Side-chain swaps in a nanobody designed against a PucR helix-turn-helix domain protein

The target is a PucR C-terminal helix-turn-helix domain-containing protein from a bioreactor metagenome, possibly a single domain of it: MKNPEVLRELEGEFLGPLREYDAKNGTDLISTLRCYLENDASVQLLSSLTGVHRNTINYKIKQIRRILGRELTEEHKLKLLLAFYMQDLLK

The starting binder is a nanobody (VHH) of 113 residues: EVQLVESGGGVVQPGGSLRLSCVASRITLKGLTVAWYRQTPGNQRDWLATIWPYDRTDYADSVKGRFTVSRDNAKNTVYLQMNSLRPEDTALYYCRDVEYNYWGQGTLVTVSS

In silico complex, binder last:
């Protein structure tokens, strides 16, 4: 396993702000982001699988983008997914 | 099924202490973000404290210096040590796994004058 410094940078840049927001506000944006990315970044597929209305999912994705202050480029989506899977492995 | 179970609530006099426990089953808390909240009737749930991956901690101003969150990975448990309790700390307390959004059922703390 490579040095976890890369994981800490991803957490600080992307996951840290979402975790803090979710903890303090009682929201579920980080779990929503994970499911979204795991389902092809598709609002429709996620809505179909979870039973959550598309409008609700769209609102949460908008909140995620606002909190991160960035577009979710294909490169950023891949880095986030890697961070989630590495987090699972390091448990 | 994943479960988080709070315990350790009870009745205590002002100035007293309690330690709450949050025990998890079918999910490993090591490396997860776990937070504590409290709620009084008719009010929103208030965030109190968070224990982050690698055991960094953060606290709401209302409890800073009085409450301490900690983790025991061998017991798959997160604790909330509450000292110098005040009547306004009376509430239902619950823990939450922020990463996967699992909540406990709550444990009641009553601080009676």
């Amino acid at each position: 396993m490579k040095n976890p410094e890369v994981l800490r940078e991803l957490e600080g840049e992307f996951l840290g702000p979402l975790r803090e927001y979710d903890a303090k506000n009682g929201t579920d944006l980080i779990s929503t982001l994970r499911c979204y990315l795991e389902n092809d970044a598709s609002v429709q597929l996620l809505s179909s699988l979870t039973g959550v209305h598309r409008n609700t999912i769209n609102y949460k994705i908008k909140q995620i983008r606002r909190i991160l202050g960035r577009e979710l480029t294909e490169e950023h989506k891949l880095k986030l997914l890697l961070a989630f899977y590495m987090q699972d492995l390091l448990k | 099924e994943v479960q988080l179970v709070e315990s350790g609530g009870g009745v205590v006099q002002p100035g007293g202490s309690l330690r709450l426990s949050c025990v998890a089953s079918r999910i490993t808390l090591k490396g997860l973000t776990v937070a504590w909240y409290r709620q009084t009737p008719g009010n929103q749930r208030d965030w109190l404290a968070t224990i982050w991956p690698y055991d960094r901690t953060d606290y709401a101003d209302s409890v800073k210096g009085r409450f301490t969150v900690s983790r025991d990975n061998a017991k798959n448990t997160v604790y909330l040590q509450m000292n110098s309790l005040r009547p306004e700390d009376t509430a239902l307390y619950y823990c939450r796994d922020v990463e996967y959004n699992y909540w406990g059922q709550g444990t009641l703390v009553t601080v009676s004058s």

The site is mostly helical and rich in charged residues. In the starting complex, the binder's CDR3 lies along target Arg19, Asp22, Ala23 and the loop from Gly26 to Asp28, and reaches Arg34 and Asp88. Binder framework residues Tyr37 and Trp47 cover target Ala23, CDR2 faces target Arg19, Glu20 and Lys24, and CDR1 meets target Lys91.

All structures and outcomes here are computed predictions, and none comes from an experiment. Residues are numbered sequentially along each chain, not by an antibody scheme. Each round makes its swaps in the running best and is compared with it.

Round 1 makes the CDR1 swap L32D, which is predicted to be advantageous. Binder Leu32 only rests against target Lys91, whereas Asp32 forms a salt bridge with it, and binder Thr28 gains a backbone hydrogen bond to the same lysine. A carboxylate probably suits this positively charged neighbour better than a hydrocarbon does. The swap enters the running best.

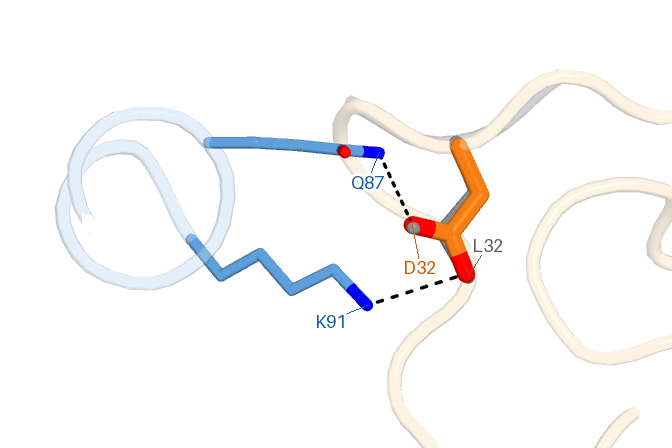
L32D beside target Gln87 and Lys91, with the old side chain in gray, the new one in orange and target residues in blue. Throughout, dashed lines are the polar contacts of just the one model drawn; the description keeps to bonds found in a majority of the models.

In round 2, V98S is predicted to be severely damaging. Binder Val98, in CDR3, sits against target Asp22 and Ala23, and with serine there the binder can no longer be placed reliably. No new contacts can be read, but a small polar group is plausibly a poor substitute for valine's nonpolar surface. Val98 stays.

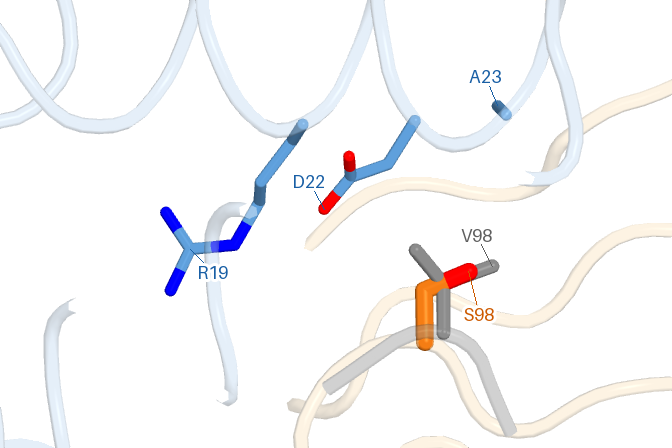
V98S with target Arg19, Asp22 and Ala23.

Round 3 tries Y100L in CDR3, and the swap is predicted to be tolerated, with no clear change. Binder Tyr100 leans on target Arg34 and hydrogen-bonds to Asp88, while leucine merely grazes target Ser31. The tyrosine's contacts therefore seem to contribute little. The running best keeps Tyr100.

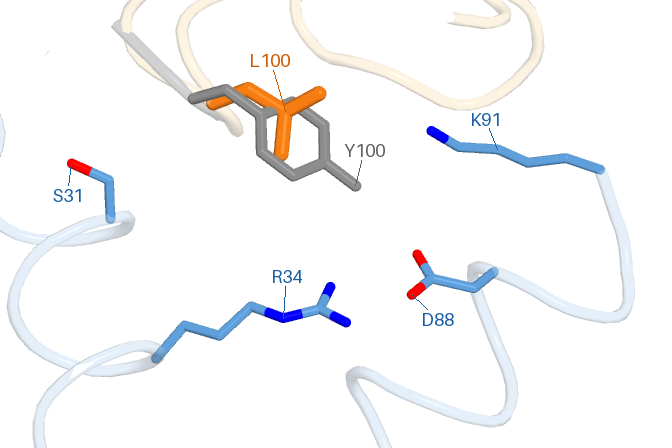
Y100L among target Ser31, Arg34, Asp88 and Lys91.

The pair D32A/P53S in round 4 is predicted to be damaging. Binder Ala32 trades the salt bridge with target Lys91 for a faint contact. In CDR2, Pro53 brushes target Glu11 and Arg19, and Ser53 brushes only Glu11. Binder Thr28 loses its backbone hydrogen bond, and binder Asp58 loses both its salt bridge to target Lys24 and its proximity to the like-charged Glu20. The missing charge at position 32 is a likely cause, though the swaps are not tested separately. Neither is kept.

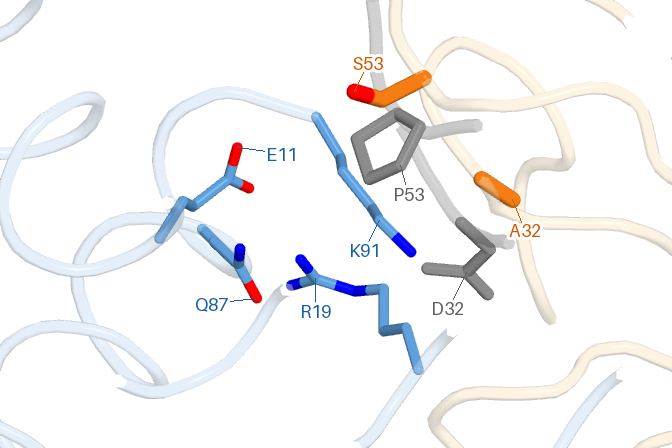
D32A/P53S with target Glu11, Arg19, Gln87 and Lys91.

Round 5 introduces D32G, predicted to be strongly damaging. Glycine has no side chain to pair with target Lys91 and hardly reaches it. The backbone hydrogen bond from binder Thr28 disappears, as does the salt bridge between binder Asp58 and target Lys24. Added flexibility in CDR1 may compound the loss of charge, and Asp32 remains.

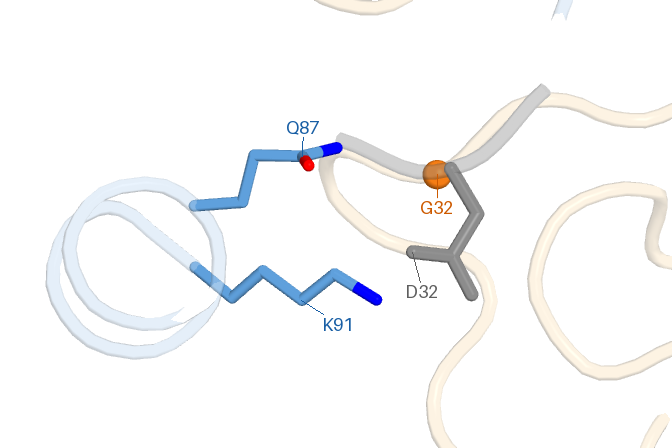
D32G next to target Gln87 and Lys91.

For round 6, T28S/N101Y is predicted to be highly damaging. Binder Ser28 keeps the backbone hydrogen bond to target Lys91 but no longer nestles against it, and binder Tyr101 lies against target Asp28 as the asparagine does. Contacts shift elsewhere: binder Val98 and Trp103 pick up target Arg19 and Gly26, while binder Trp47, Asp58 and Arg96 lose contacts with Ala23, Lys24 and Gly26, respectively. This suggests a less favorable seating of the binder, which cannot be assigned to either swap alone. Both are dropped.

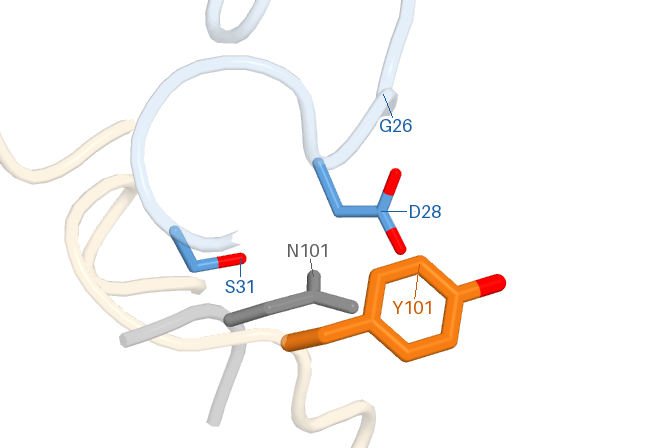
N101Y with target Gly26, Asp28 and Ser31.

R96Y, the CDR3 swap of round 7, is predicted to be severely damaging. Binder Arg96 hydrogen-bonds to the backbone of target Asp22 and Thr27 and lies over Gly26, whereas the tyrosine variant yields no dependable complex. Arginine's long reach and multiple donors probably suit the backbone carbonyls where the helix gives way to a loop, in a way that a rigid phenol cannot. Arg96 is retained.

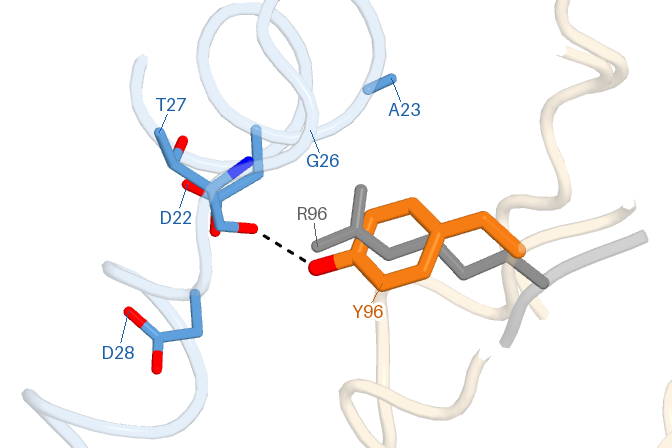
R96Y with target Asp22, Ala23, Gly26, Thr27 and Asp28.

Round 8 tests D32Y, which is predicted to be strongly damaging. With tyrosine in place of the aspartate that pairs with target Lys91, the binder's position on the target becomes uncertain. Lost charge and added bulk are both plausible causes. The running best is unchanged.

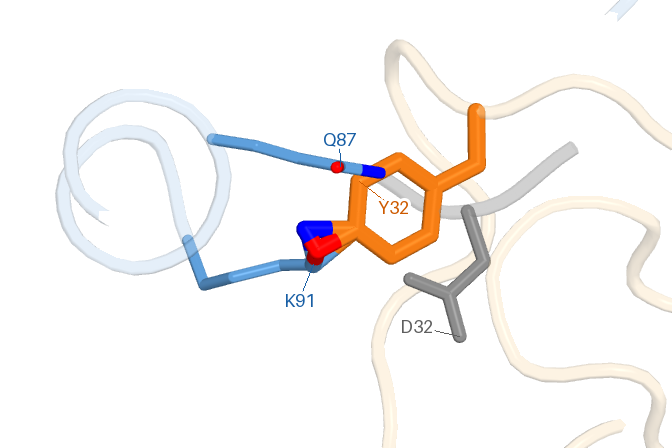
D32Y beside target Gln87 and Lys91.

In round 9, D32S is predicted to be highly damaging. Binder Ser32 still hydrogen-bonds to target Lys91, but the salt bridge is gone, along with the backbone hydrogen bond from binder Thr28. A neutral hydrogen bond apparently cannot stand in for the charge pair, and Asp32 stays.

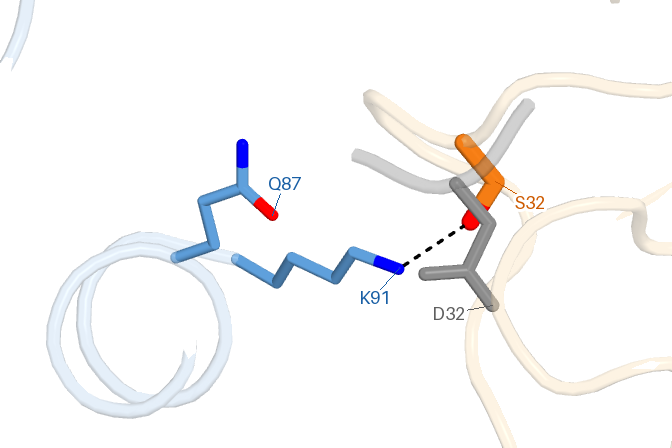
D32S with target Gln87 and Lys91.

Round 10 combines T28N/Y54F, and the pair is predicted to be advantageous. Binder Asn28 keeps both the backbone hydrogen bond and the close fit that threonine has with target Lys91. In CDR2, Tyr54 only skims target Glu11 and Leu90, and Phe54 has no consistent partner in this model. These contacts do not explain the gain. Both swaps pass into the running best.

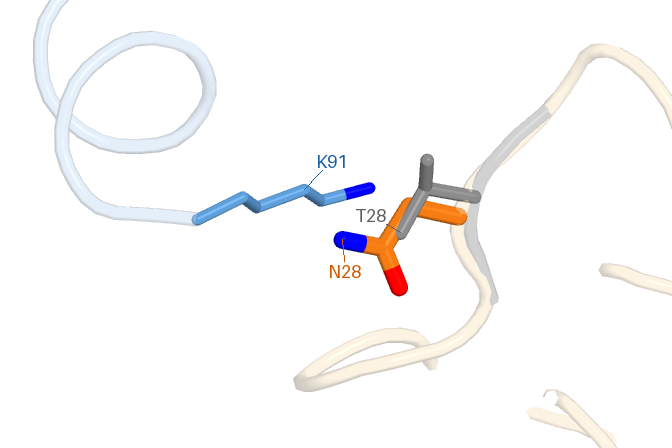
T28N next to target Lys91.

The CDR2 swap W52Y in round 11 is predicted to be advantageous. Like the tryptophan, binder Tyr52 lies against target Arg19 and Glu20. Around it, binder Thr33 now contacts and hydrogen-bonds to Arg19, and binder Thr50 meets target Ala23, although binder Tyr100 loses its hydrogen bond to target Asp88. The smaller ring may let its neighbours settle closer to the helix while preserving an aromatic face. Tyr52 is carried forward.

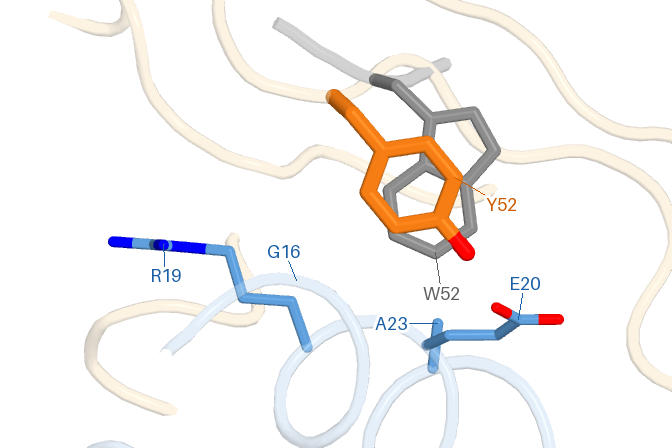
W52Y with target Gly16, Arg19, Glu20 and Ala23.

Round 12 makes F54S, predicted to be tolerated with little overall effect. In the running best as it now stands, binder Phe54 rests on target Leu7 and Arg8, whereas serine makes no lasting contact. Binder Thr33 loses its hydrogen bond to target Arg19 and binder Pro53 its contact with target Glu11, while binder Tyr100 regains its bond to target Asp88. These changes may be minor or may cancel. Phe54 stays.

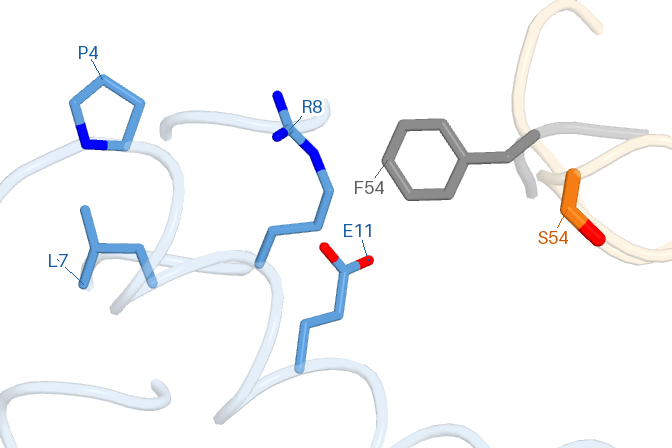
F54S near target Pro4, Leu7, Arg8 and Glu11.

In round 13, F54Q is predicted to be tolerated, leaving the design about level. Binder Gln54 only grazes target Arg8, and the contacts of binder Thr33, Pro53 and Tyr100 shift as they do with serine. The ring's contact with target Leu7 appears dispensable. The swap is not adopted.

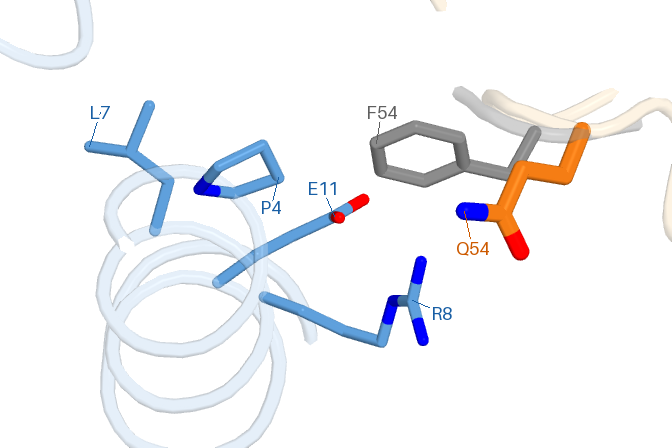
F54Q with target Pro4, Leu7, Arg8 and Glu11.

F54M follows in round 14 and is predicted to be tolerated, without evident gain or loss. Although nonpolar, methionine does not take over the ring's place on target Leu7 and Arg8, and it finds no stable partner. The hydrogen bond of binder Thr33 again goes as that of binder Tyr100 returns. Hydrophobicity seems to matter little here, and the running best keeps Phe54.

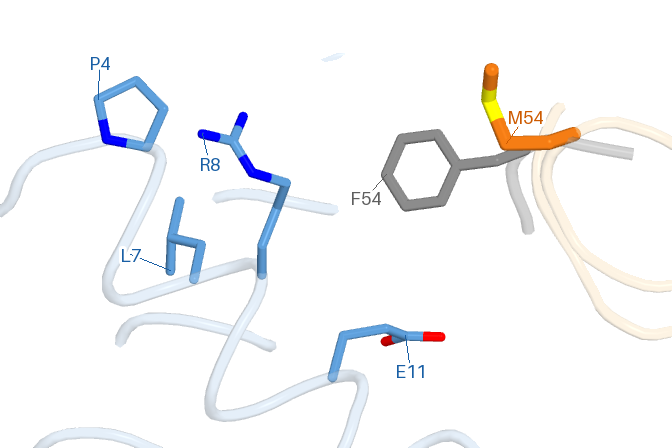
F54M beside target Pro4, Leu7, Arg8 and Glu11.

Round 15 pairs A35W/Y52R, which is predicted to be severely damaging. Beforehand, binder Ala35 lightly touches target Ala23 and binder Tyr52 covers target Arg19 and Glu20. Afterwards, no trustworthy arrangement of the complex emerges. Tryptophan may crowd the space around Ala23, and arginine may be repelled by Arg19, but either swap or both could be responsible. Both are discarded.

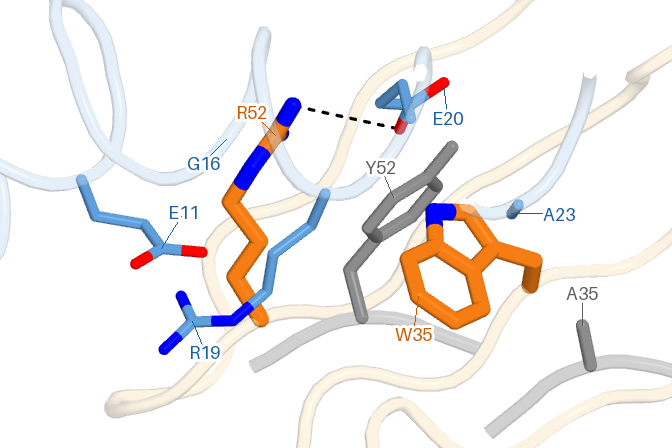
A35W/Y52R with target Glu11, Gly16, Arg19, Glu20 and Ala23.

In round 16, the CDR3 swap E99T is predicted to be damaging. Binder Glu99 runs alongside target Arg19 and forms a salt bridge with it, while Thr99 offers only a hydrogen bond. Binder Tyr100 recovers its bond to target Asp88 without making up the difference. The arginine seems to prefer a longer, negatively charged partner, and Glu99 remains.

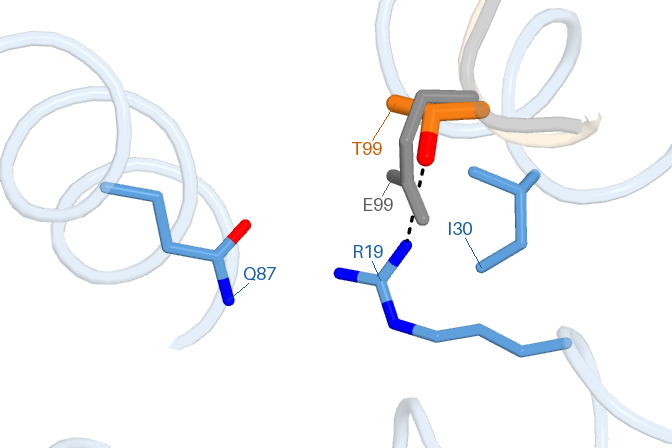
E99T with target Arg19, Ile30 and Gln87.

Round 17 tries Y52M/Y100S, a combination predicted to be damaging. Binder Met52 stays against target Glu20 but loses Arg19, and binder Thr33 loses its hydrogen bond to that arginine. Binder Tyr100 only skims target Arg34, Asp88 and Lys91, and Ser100 has no persistent contact. Poorer coverage of Arg19 is a reasonable explanation, given that leucine is tolerated at position 100, but neither swap is isolated. Neither is kept.

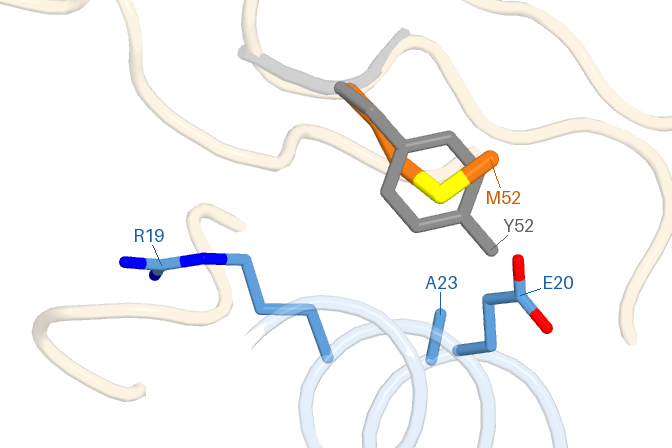
Y52M beside target Arg19, Glu20 and Ala23.

In round 18, F54Y is predicted to be tolerated, with essentially no change. Binder Tyr54 keeps the contact with target Arg8 but not Leu7. Binder Thr33 loses its hydrogen bond to target Arg19, and binder Pro53 its contact with target Glu11. This neutral reversal hints that T28N matters more in round 10, although position 52 has changed since then. Phe54 is retained.

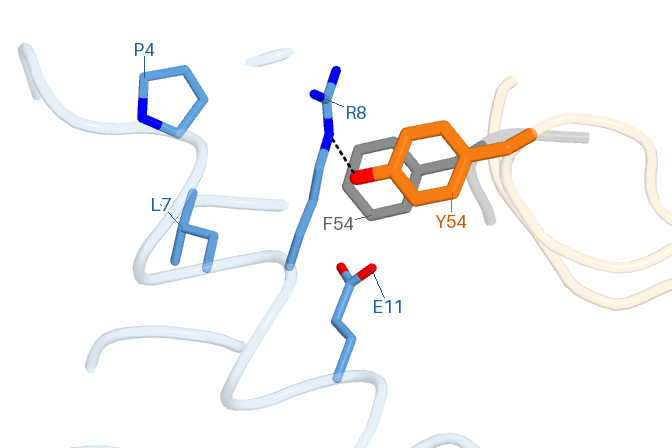
F54Y near target Pro4, Leu7, Arg8 and Glu11.

The best design overall is that of round 11, which carries T28N/L32D/W52Y/Y54F. It is predicted to be far better than the start, and its interface is modelled with confidence.

Its sequence is: EVQLVESGGGVVQPGGSLRLSCVASRINLKGDTVAWYRQTPGNQRDWLATIYPFDRTDYADSVKGRFTVSRDNAKNTVYLQMNSLRPEDTALYYCRDVEYNYWGQGTLVTVSS

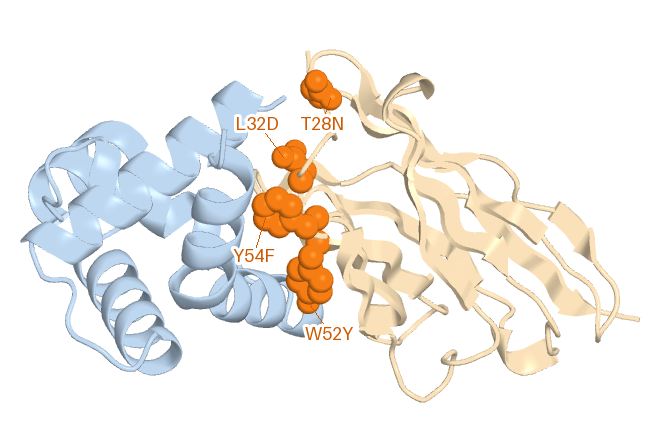
The whole final complex, with the target in pale blue, the binder in pale orange and the side chains that differ from the start as orange spheres.

Against this target, the predictions favor acidic partners for its basic residues: binder Asp32 for target Lys91, and binder Glu99 for target Arg19. Neutral replacements fare worse at both positions, even when they form a hydrogen bond. The predictions also favor arginine at binder position 96 to engage the backbone of target Asp22 and Thr27, and the nonpolar Val98 beside target Ala23, which binder Tyr37, Trp47 and Thr50 also cover. At binder position 52 they favor an aromatic ring over target Arg19 and Glu20, with tyrosine ahead of tryptophan. Binder Asn28 adds to the modelled hold on target Lys91, though its benefit is seen only as part of a pair.

Binder position 54 accepts aromatic, aliphatic and polar side chains alike, and position 100 accepts leucine, so neither appears to carry the interface. The changes to avoid are removing the charge at binder positions 32 or 99, trading Arg96 for an aromatic ring, and making position 98 small and polar. On the weaker evidence of paired swaps, the predictions also discourage bulky rings at binder positions 35 and 101, and arginine or methionine at position 52.